The target was an usher protein from Haemophilus influenzae, possibly a single domain of it: MIDFETKRNRLVLFNLTRTNGELLPMASEAYDEQGQFVGYVVQNGVLFAGGLQQPKGTIKVSWGNGEQNQCHFDYSVNLDNATQMQQYEKVCQ

The starting binder was a nanobody (VHH): EVQLVESGGGLVQPGGSLTLSCAASGFTFDNTPMAWYRQAPGKKRELVAGIFLYDITGYMDSVKGRFTISRDNAKNSVYLQMNSLRAEDTAVYYCARFVPRRSFGGPRHHSWGQGTLVTVSS

A model of the two together, with the target as the first chain:
Amino acid sequence: MIDFETKRNRLVLFNLTRTNGELLPMASEAYDEQGQFVGYVVQNGVLFAGGLQQPKGTIKVSWGNGEQNQCHFDYSVNLDNATQMQQYEKVCQ
Amino acid sequence: EVQLVESGGGLVQPGGSLTLSCAASGFTFDNTPMAWYRQAPGKKRELVAGIFLYDITGYMDSVKGRFTISRDNAKNSVYLQMNSLRAEDTAVYYCARFVPRRSFGGPRHHSWGQGTLVTVSS
């Protein structure tokens, strides 16, 4: 079970679109390069990533089984300022 | 032991409203993401609405603007306000504790209630 209450209070928002321009589905789940859950898409294609452990890497997003129900994107963020919320635009491909 | 008890379903005419309730116990309710799913006869169960970390809410496209999910942490309860009901909203509605997969490709372990039937018919 992931305990969000024990992580540092940092949240990074990614406004995601697919290569066809569609928004990612609600409740899509995001994972880091180690396969660990880092957040989910809530509304309007926005990924709420509260579990990032590294300032840069690749995130895989999945909303079902199979390659047609997943995508990925690279990110580079600043995790050193716990009081500052960051928001980025990304294409998930 | 996790328990989720839905109530508030019933028969309603198109354009009507219903409020569904879900009483939760057996886990730390505060800050735990919760969701409503529905299943129409012969169809797969589908996510309708969720209330996520920081009480941020999300909705499937067909119910946006018509349904509102909310929670009351003091009562360990989740609600679904359903307005402007349509025949296609007819389904058994289930309350769920939303449990993301811990790792990619891993098993999903939802906790489900027994469901409450909503029938939208003239």

The site lay mainly on target strands, where M26, F37, Y40, V42 and F48 offered a largely hydrophobic surface alongside acidic E29. The binder's CDR2 covered target Y40, V42 and F48. In CDR3, R101 and R108 formed salt bridges with target E29, while F104 rested against target Y31, K60 and S62.

All structures and binding effects described here were computed, not measured. Residues are numbered sequentially along each chain, without an antibody numbering scheme. Every substitution was in the binder, and each mutant was built on and compared with the baseline, the best design up to that point.

## F52R+T57M

F52R+T57M was predicted to bind far more weakly than the starting design, and no reliable complex emerged. Binder F52 had lain against target M26, Y40 and V42, whereas T57 only grazed the site. Placing a charge on that hydrophobic patch was a plausible cause, although neither substitution was tested alone.

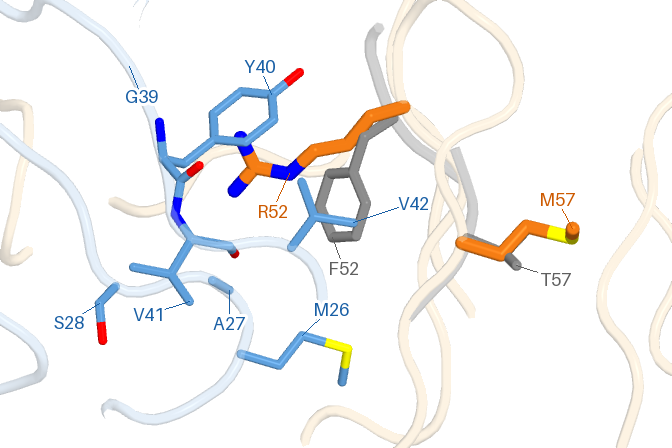
F52R+T57M laid onto the earlier pose near target M26, Y40 and V42, with old side chains gray, new ones orange and target residues blue. The close-ups each come from a single predicted structure, whose polar contacts are dashed; the text follows the consensus of the predictions, so the two can differ.

## G50I

G50I was computed to be favorable and became the baseline. The glycine had made no stable contact, but isoleucine reached target M26, probably filling empty space with nonpolar surface. Elsewhere, binder R101 gained packing with target E29, F104 reached target V61, and R108 hydrogen-bonded to the backbone of target A27. Binder Y54 lost target L11.

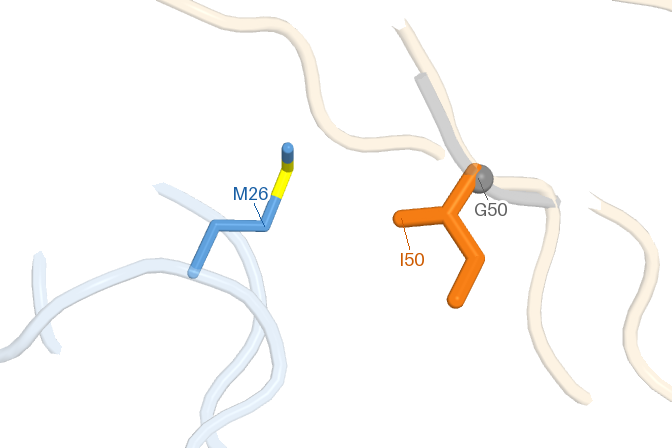
G50I beside target M26.

## F52S+G105Q

With F52S+G105Q, computed binding went down sharply, and the binder could not be placed with confidence. Serine was probably too small and polar to replace the phenyl ring against target Y40 and V42. Binder G105 had only skimmed target S62, G64 and N65, but losing its flexibility could also have contributed.

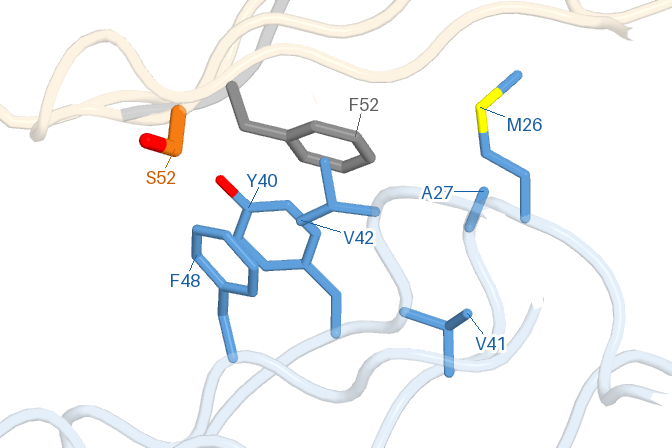
F52S among target M26, Y40, V42 and F48.

## G58L+R108H

Predicted affinity was much lower for G58L+R108H, which gave no dependable pose. Binder G58 had sat at the edge of target M26 and Q43, where leucine may not have fitted. Histidine, shorter than arginine and mostly neutral, was also unlikely to preserve R108's bonds to target A27 and E29. The two effects could not be separated.

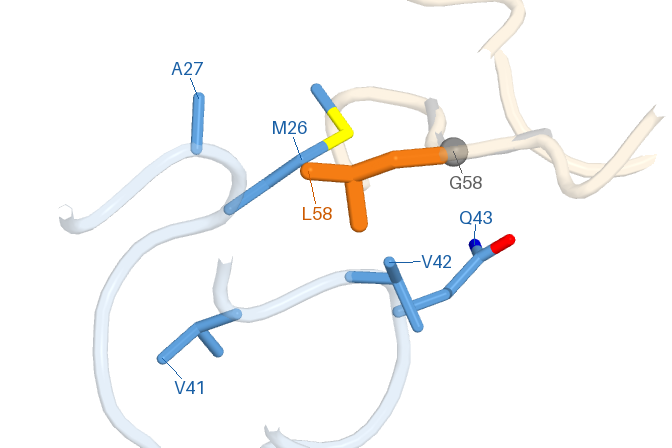
G58L superimposed on the earlier pose near target M26, V42 and Q43.

## S103L+G105K

S103L+G105K was computed to be strongly unfavorable. Neither position had much contact before, and neither new side chain engaged the target. Between them, however, binder F104 lost its packing with target Y31, K60 and V61, suggesting that its neighbors shaped the loop that presented it. A new contact between binder R102 and target Y31 did not compensate.

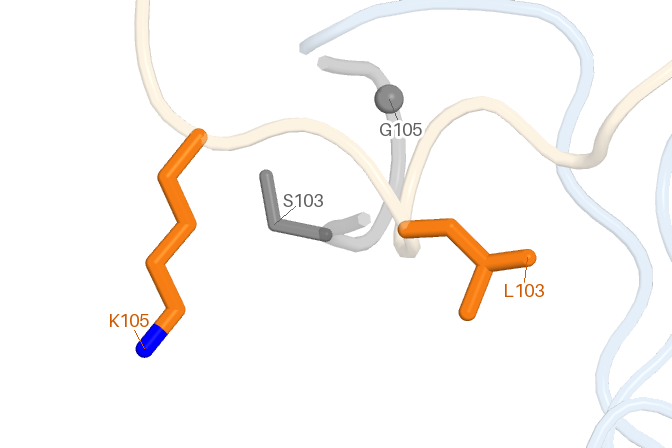
S103L+G105K with the old binder laid onto the new pose and no target residue close enough to draw.

## F98L

F98L left computed binding about the same and was not carried forward. Leucine kept the contact with target Y40 but gave up A27. Binder P33 replaced P100 against target Y40, F52 gained target F48, and R108 lost its bonds to target A27 and E29. An aromatic ring at position 98 appeared dispensable.

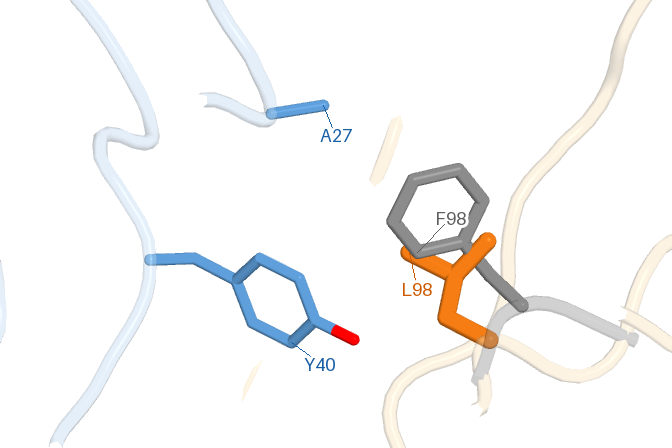
F98L next to target A27 and Y40.

## F104Q

F104Q was predicted to bind much more weakly. The phenylalanine had spanned target Y31, K60, V61, S62 and Q70, while glutamine held none of them, and binder R108 also lost its polar contacts. This patch seemed to need a large hydrophobic side chain, able to lie against the tyrosine ring and the aliphatic part of the lysine.

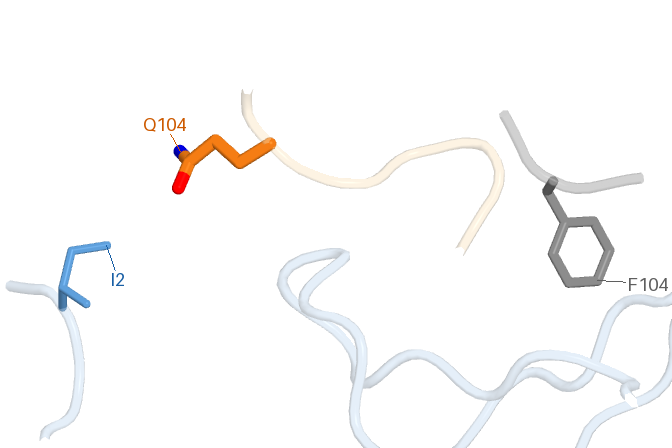
F104Q near target I2, with the old binder laid onto the new pose.

## G105K

Computed binding went down with G105K alone. Lysine found no lasting partner where glycine had brushed the target. Binder F104 lost target V61, although P33 gained target Y40 and R101 hydrogen-bonded to target S62. Glycine probably suited the loop's shape better. The penalty was smaller than for S103L+G105K, implying that S103L had added harm in that pair.

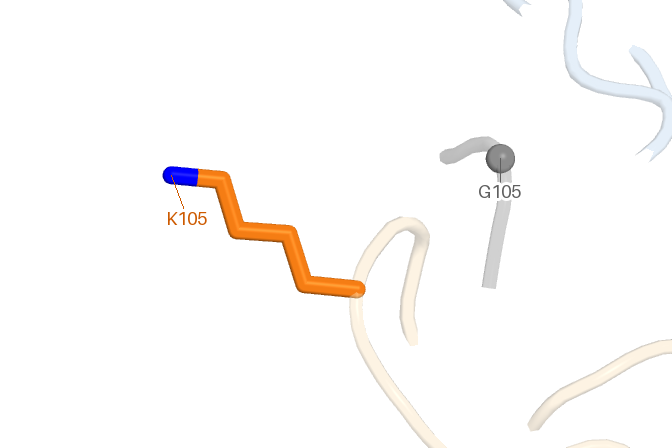
G105K with the old binder overlaid on the new pose and no target residue within drawing distance.

## F52I+G58P+G105K

Predicted affinity was far lower for F52I+G58P+G105K, and its binding pose was uncertain. G105K had already been unfavorable alone, and proline may have distorted the backbone where binder G58 approached target M26 and Q43. The mutant therefore said little about whether isoleucine could replace F52 against target Y40 and V42.

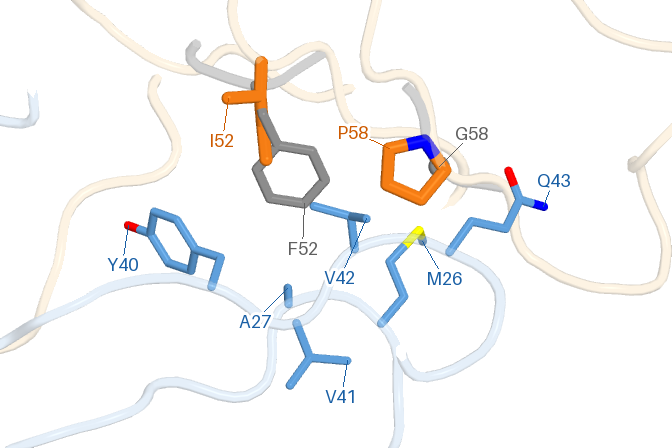
F52I+G58P laid onto the earlier pose beside target M26, Y40, V42 and Q43.

## F52I+F98Q

F52I+F98Q was predicted to bind more tightly, and both substitutions joined G50I in the baseline. Binder I52 retained target Y40 and V42, while Q98 kept Y40 but not A27. Binder P33 gained target Y40 and Y54 regained target L11, although R101's packing and R108's hydrogen bond to the target backbone were lost. Neither substitution could be credited alone, but a branched aliphatic residue evidently fitted at 52.

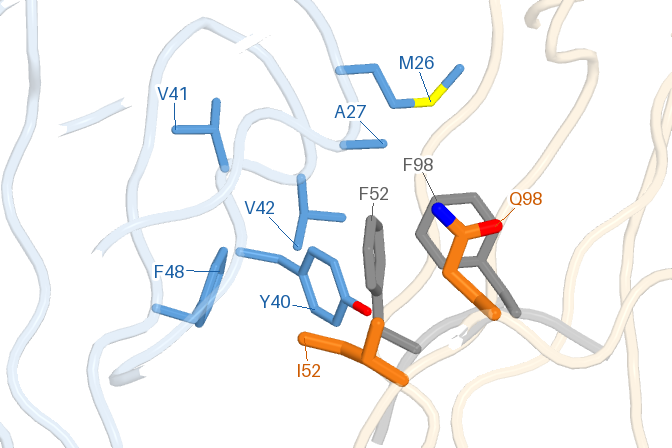
F52I+F98Q with target A27, Y40, V42 and F48.

## Y54R+Y59I+F104L

Y54R+Y59I+F104L was computed to be unfavorable. Arginine lost Y54's contact with target L11, and leucine at 104 kept target Y31, K60 and S62 but missed Q70. Binder position 59 still hydrogen-bonded to target Q43 through its backbone. Reduced packing at 54 or 104 may have outweighed new contacts from binder I52 and L53 around target F4.

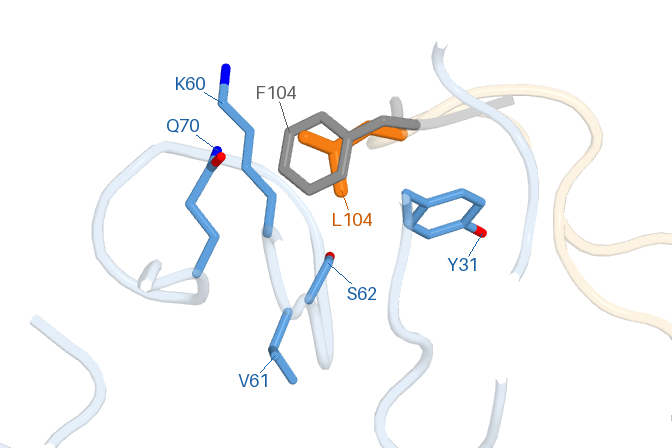
F104L against target Y31, K60, S62 and Q70.

## F27L+G58Y

Computed binding went down steeply with F27L+G58Y, leaving no trustworthy pose. Binder F27 had no stable target contact, though it may have supported CDR1. G58 lay close to target M26, V42 and Q43, where tyrosine could have clashed. Every mutant replacing G58 had lost its pose, but each also carried other substitutions.

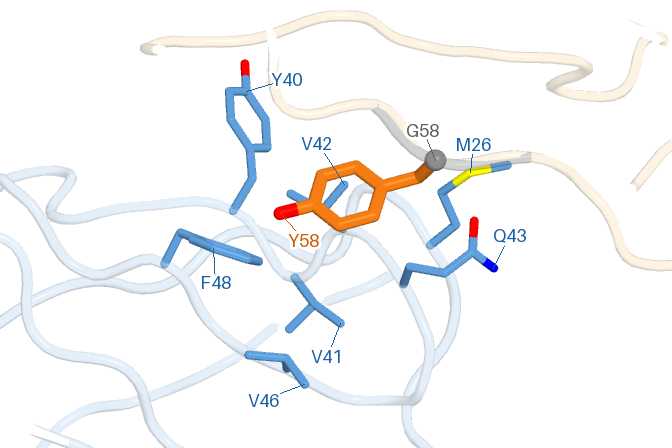
G58Y placed on the earlier pose near target M26, V42 and Q43.

## L53F+Q98L+S103G

Predicted affinity was higher for L53F+Q98L+S103G, which became the baseline. Binder L53 had lacked a steady partner, whereas phenylalanine reached target L11 and F48. Position 98 loosened to a glancing contact with target Y40, and 103 stayed at the fringe of target Y31 and G35. The added hydrophobic packing at 53 was the likeliest explanation, though it was not isolated.

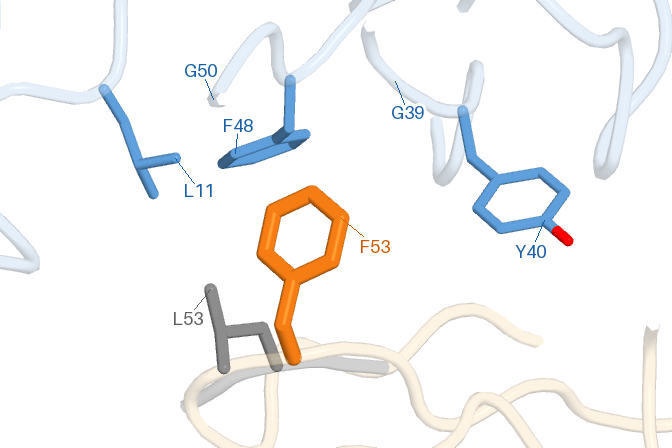
L53F among target L11, Y40 and F48.

## L98Y

L98Y was predicted to bind more weakly. Where leucine had only grazed target Y40, tyrosine packed against A27, E29 and Y40 and hydrogen-bonded to E29 and the A27 backbone. Binder F53 and P100 also gained target Y40, while I50 lost target A27. These contacts did not explain the decline; the cost of removing water from polar groups was one possibility.

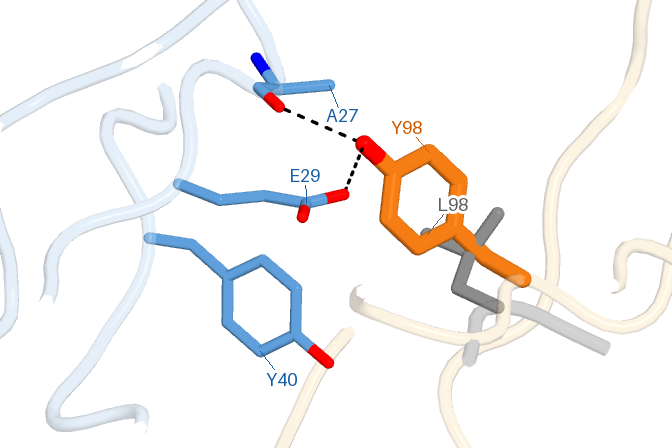
L98Y beside target A27, E29 and Y40.

## Y54N+P100E

Y54N+P100E was computed to be highly unfavorable. In this baseline, binder Y54 nestled against target L11 and helical residues F4, K7 and R8, all of which asparagine lost. Glutamate at 100 kept the contact with target F37, but it removed proline's rigidity and put a negative charge near target E29. Either substitution could have been costly.

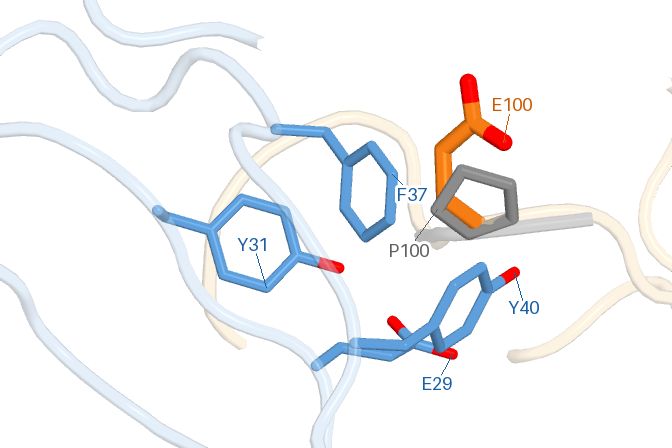
P100E near target E29, Y31, F37 and Y40.

## G103A

Predicted affinity was essentially unchanged by G103A, so the baseline kept glycine. The faint contacts with target Y31 and G35 disappeared, while binder R101 gained a salt bridge with target E29. Position 103 appeared to tolerate a small side chain, in contrast to the bulkier leucine tried earlier.

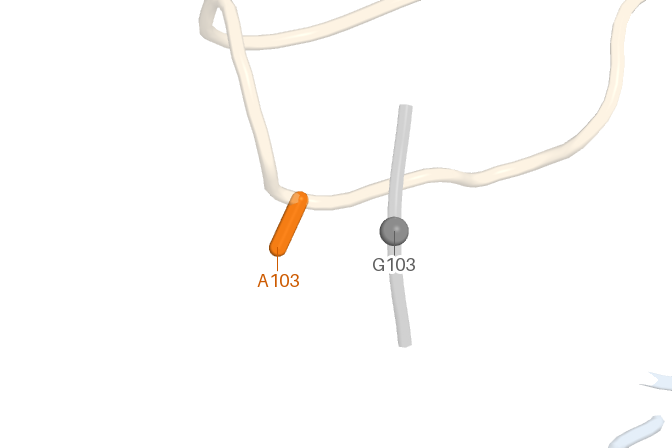
G103A with the old binder laid onto the new pose and no target residue near enough to show.

## R108N

R108N was computed to be roughly neutral and was not retained. In this baseline the arginine no longer held a stable contact, and asparagine only brushed target E29. Binder R101 gained packing and a salt bridge with that glutamate. As with G103A, the added salt bridge came with no clear predicted benefit.

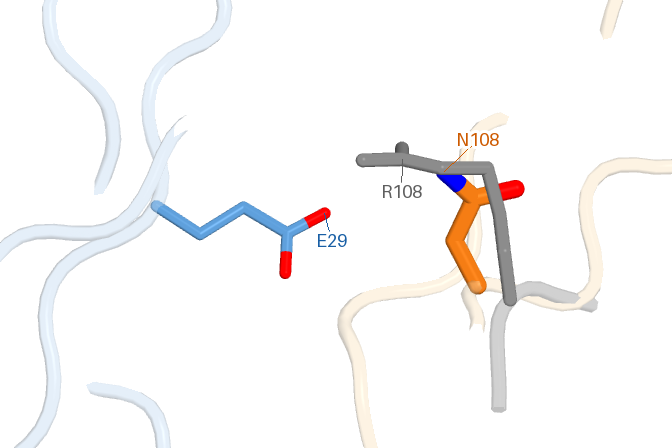
R108N next to target E29.

## The resulting design

The best design overall carried G50I+F52I+L53F+F98L+S103G relative to the start: EVQLVESGGGLVQPGGSLTLSCAASGFTFDNTPMAWYRQAPGKKRELVAIIIFYDITGYMDSVKGRFTISRDNAKNSVYLQMNSLRAEDTAVYYCARLVPRRGFGGPRHHSWGQGTLVTVSS

It was predicted to bind far more tightly than the starting nanobody, and its interface was modelled with confidence.

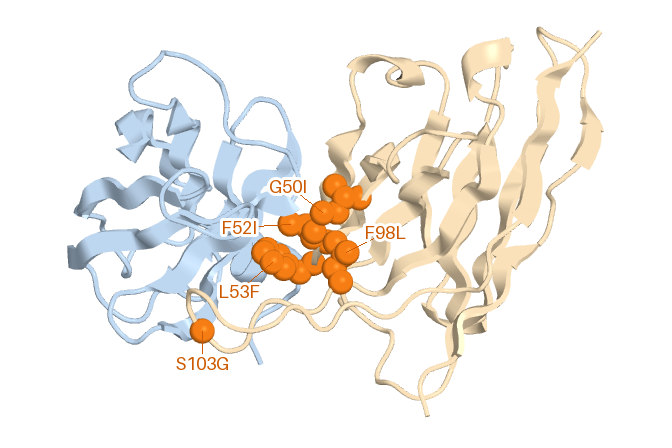
The whole final complex, with the target pale blue, the binder pale orange and side chains that differ from the start as orange spheres.

The predictions favored broad hydrophobic coverage from CDR2. Aliphatic I50 covered target M26 and A27, with framework L47 also on M26, while I52 and I56 together covered target Y40, V42 and F48. Aromatic F53 reached target L11 and F48, and Y54 extended the interface onto the target helix. Binder P33 added packing against target Y40, and the backbone of Y59 bonded to target Q43.

In CDR3, the predictions favored phenylalanine at 104 against target Y31, K60, S62 and Q70, flanked by a small residue at 103 and glycine at 105. Binder P100 met target F37, and R101 made backbone hydrogen bonds with target E29 and Y31. Leucine sufficed at 98, and 108 did not need a charge in the final design.

The clearest substitutions to avoid were glutamine at 104, lysine at 105 and tyrosine at 98. Combined mutants also argued, less directly, against replacing G58, adding bulk at 103, placing an acid at 100, or putting charged or small polar residues at 52 and 54. Overall, predicted affinity followed well-fitted nonpolar packing more closely than added hydrogen bonds or salt bridges.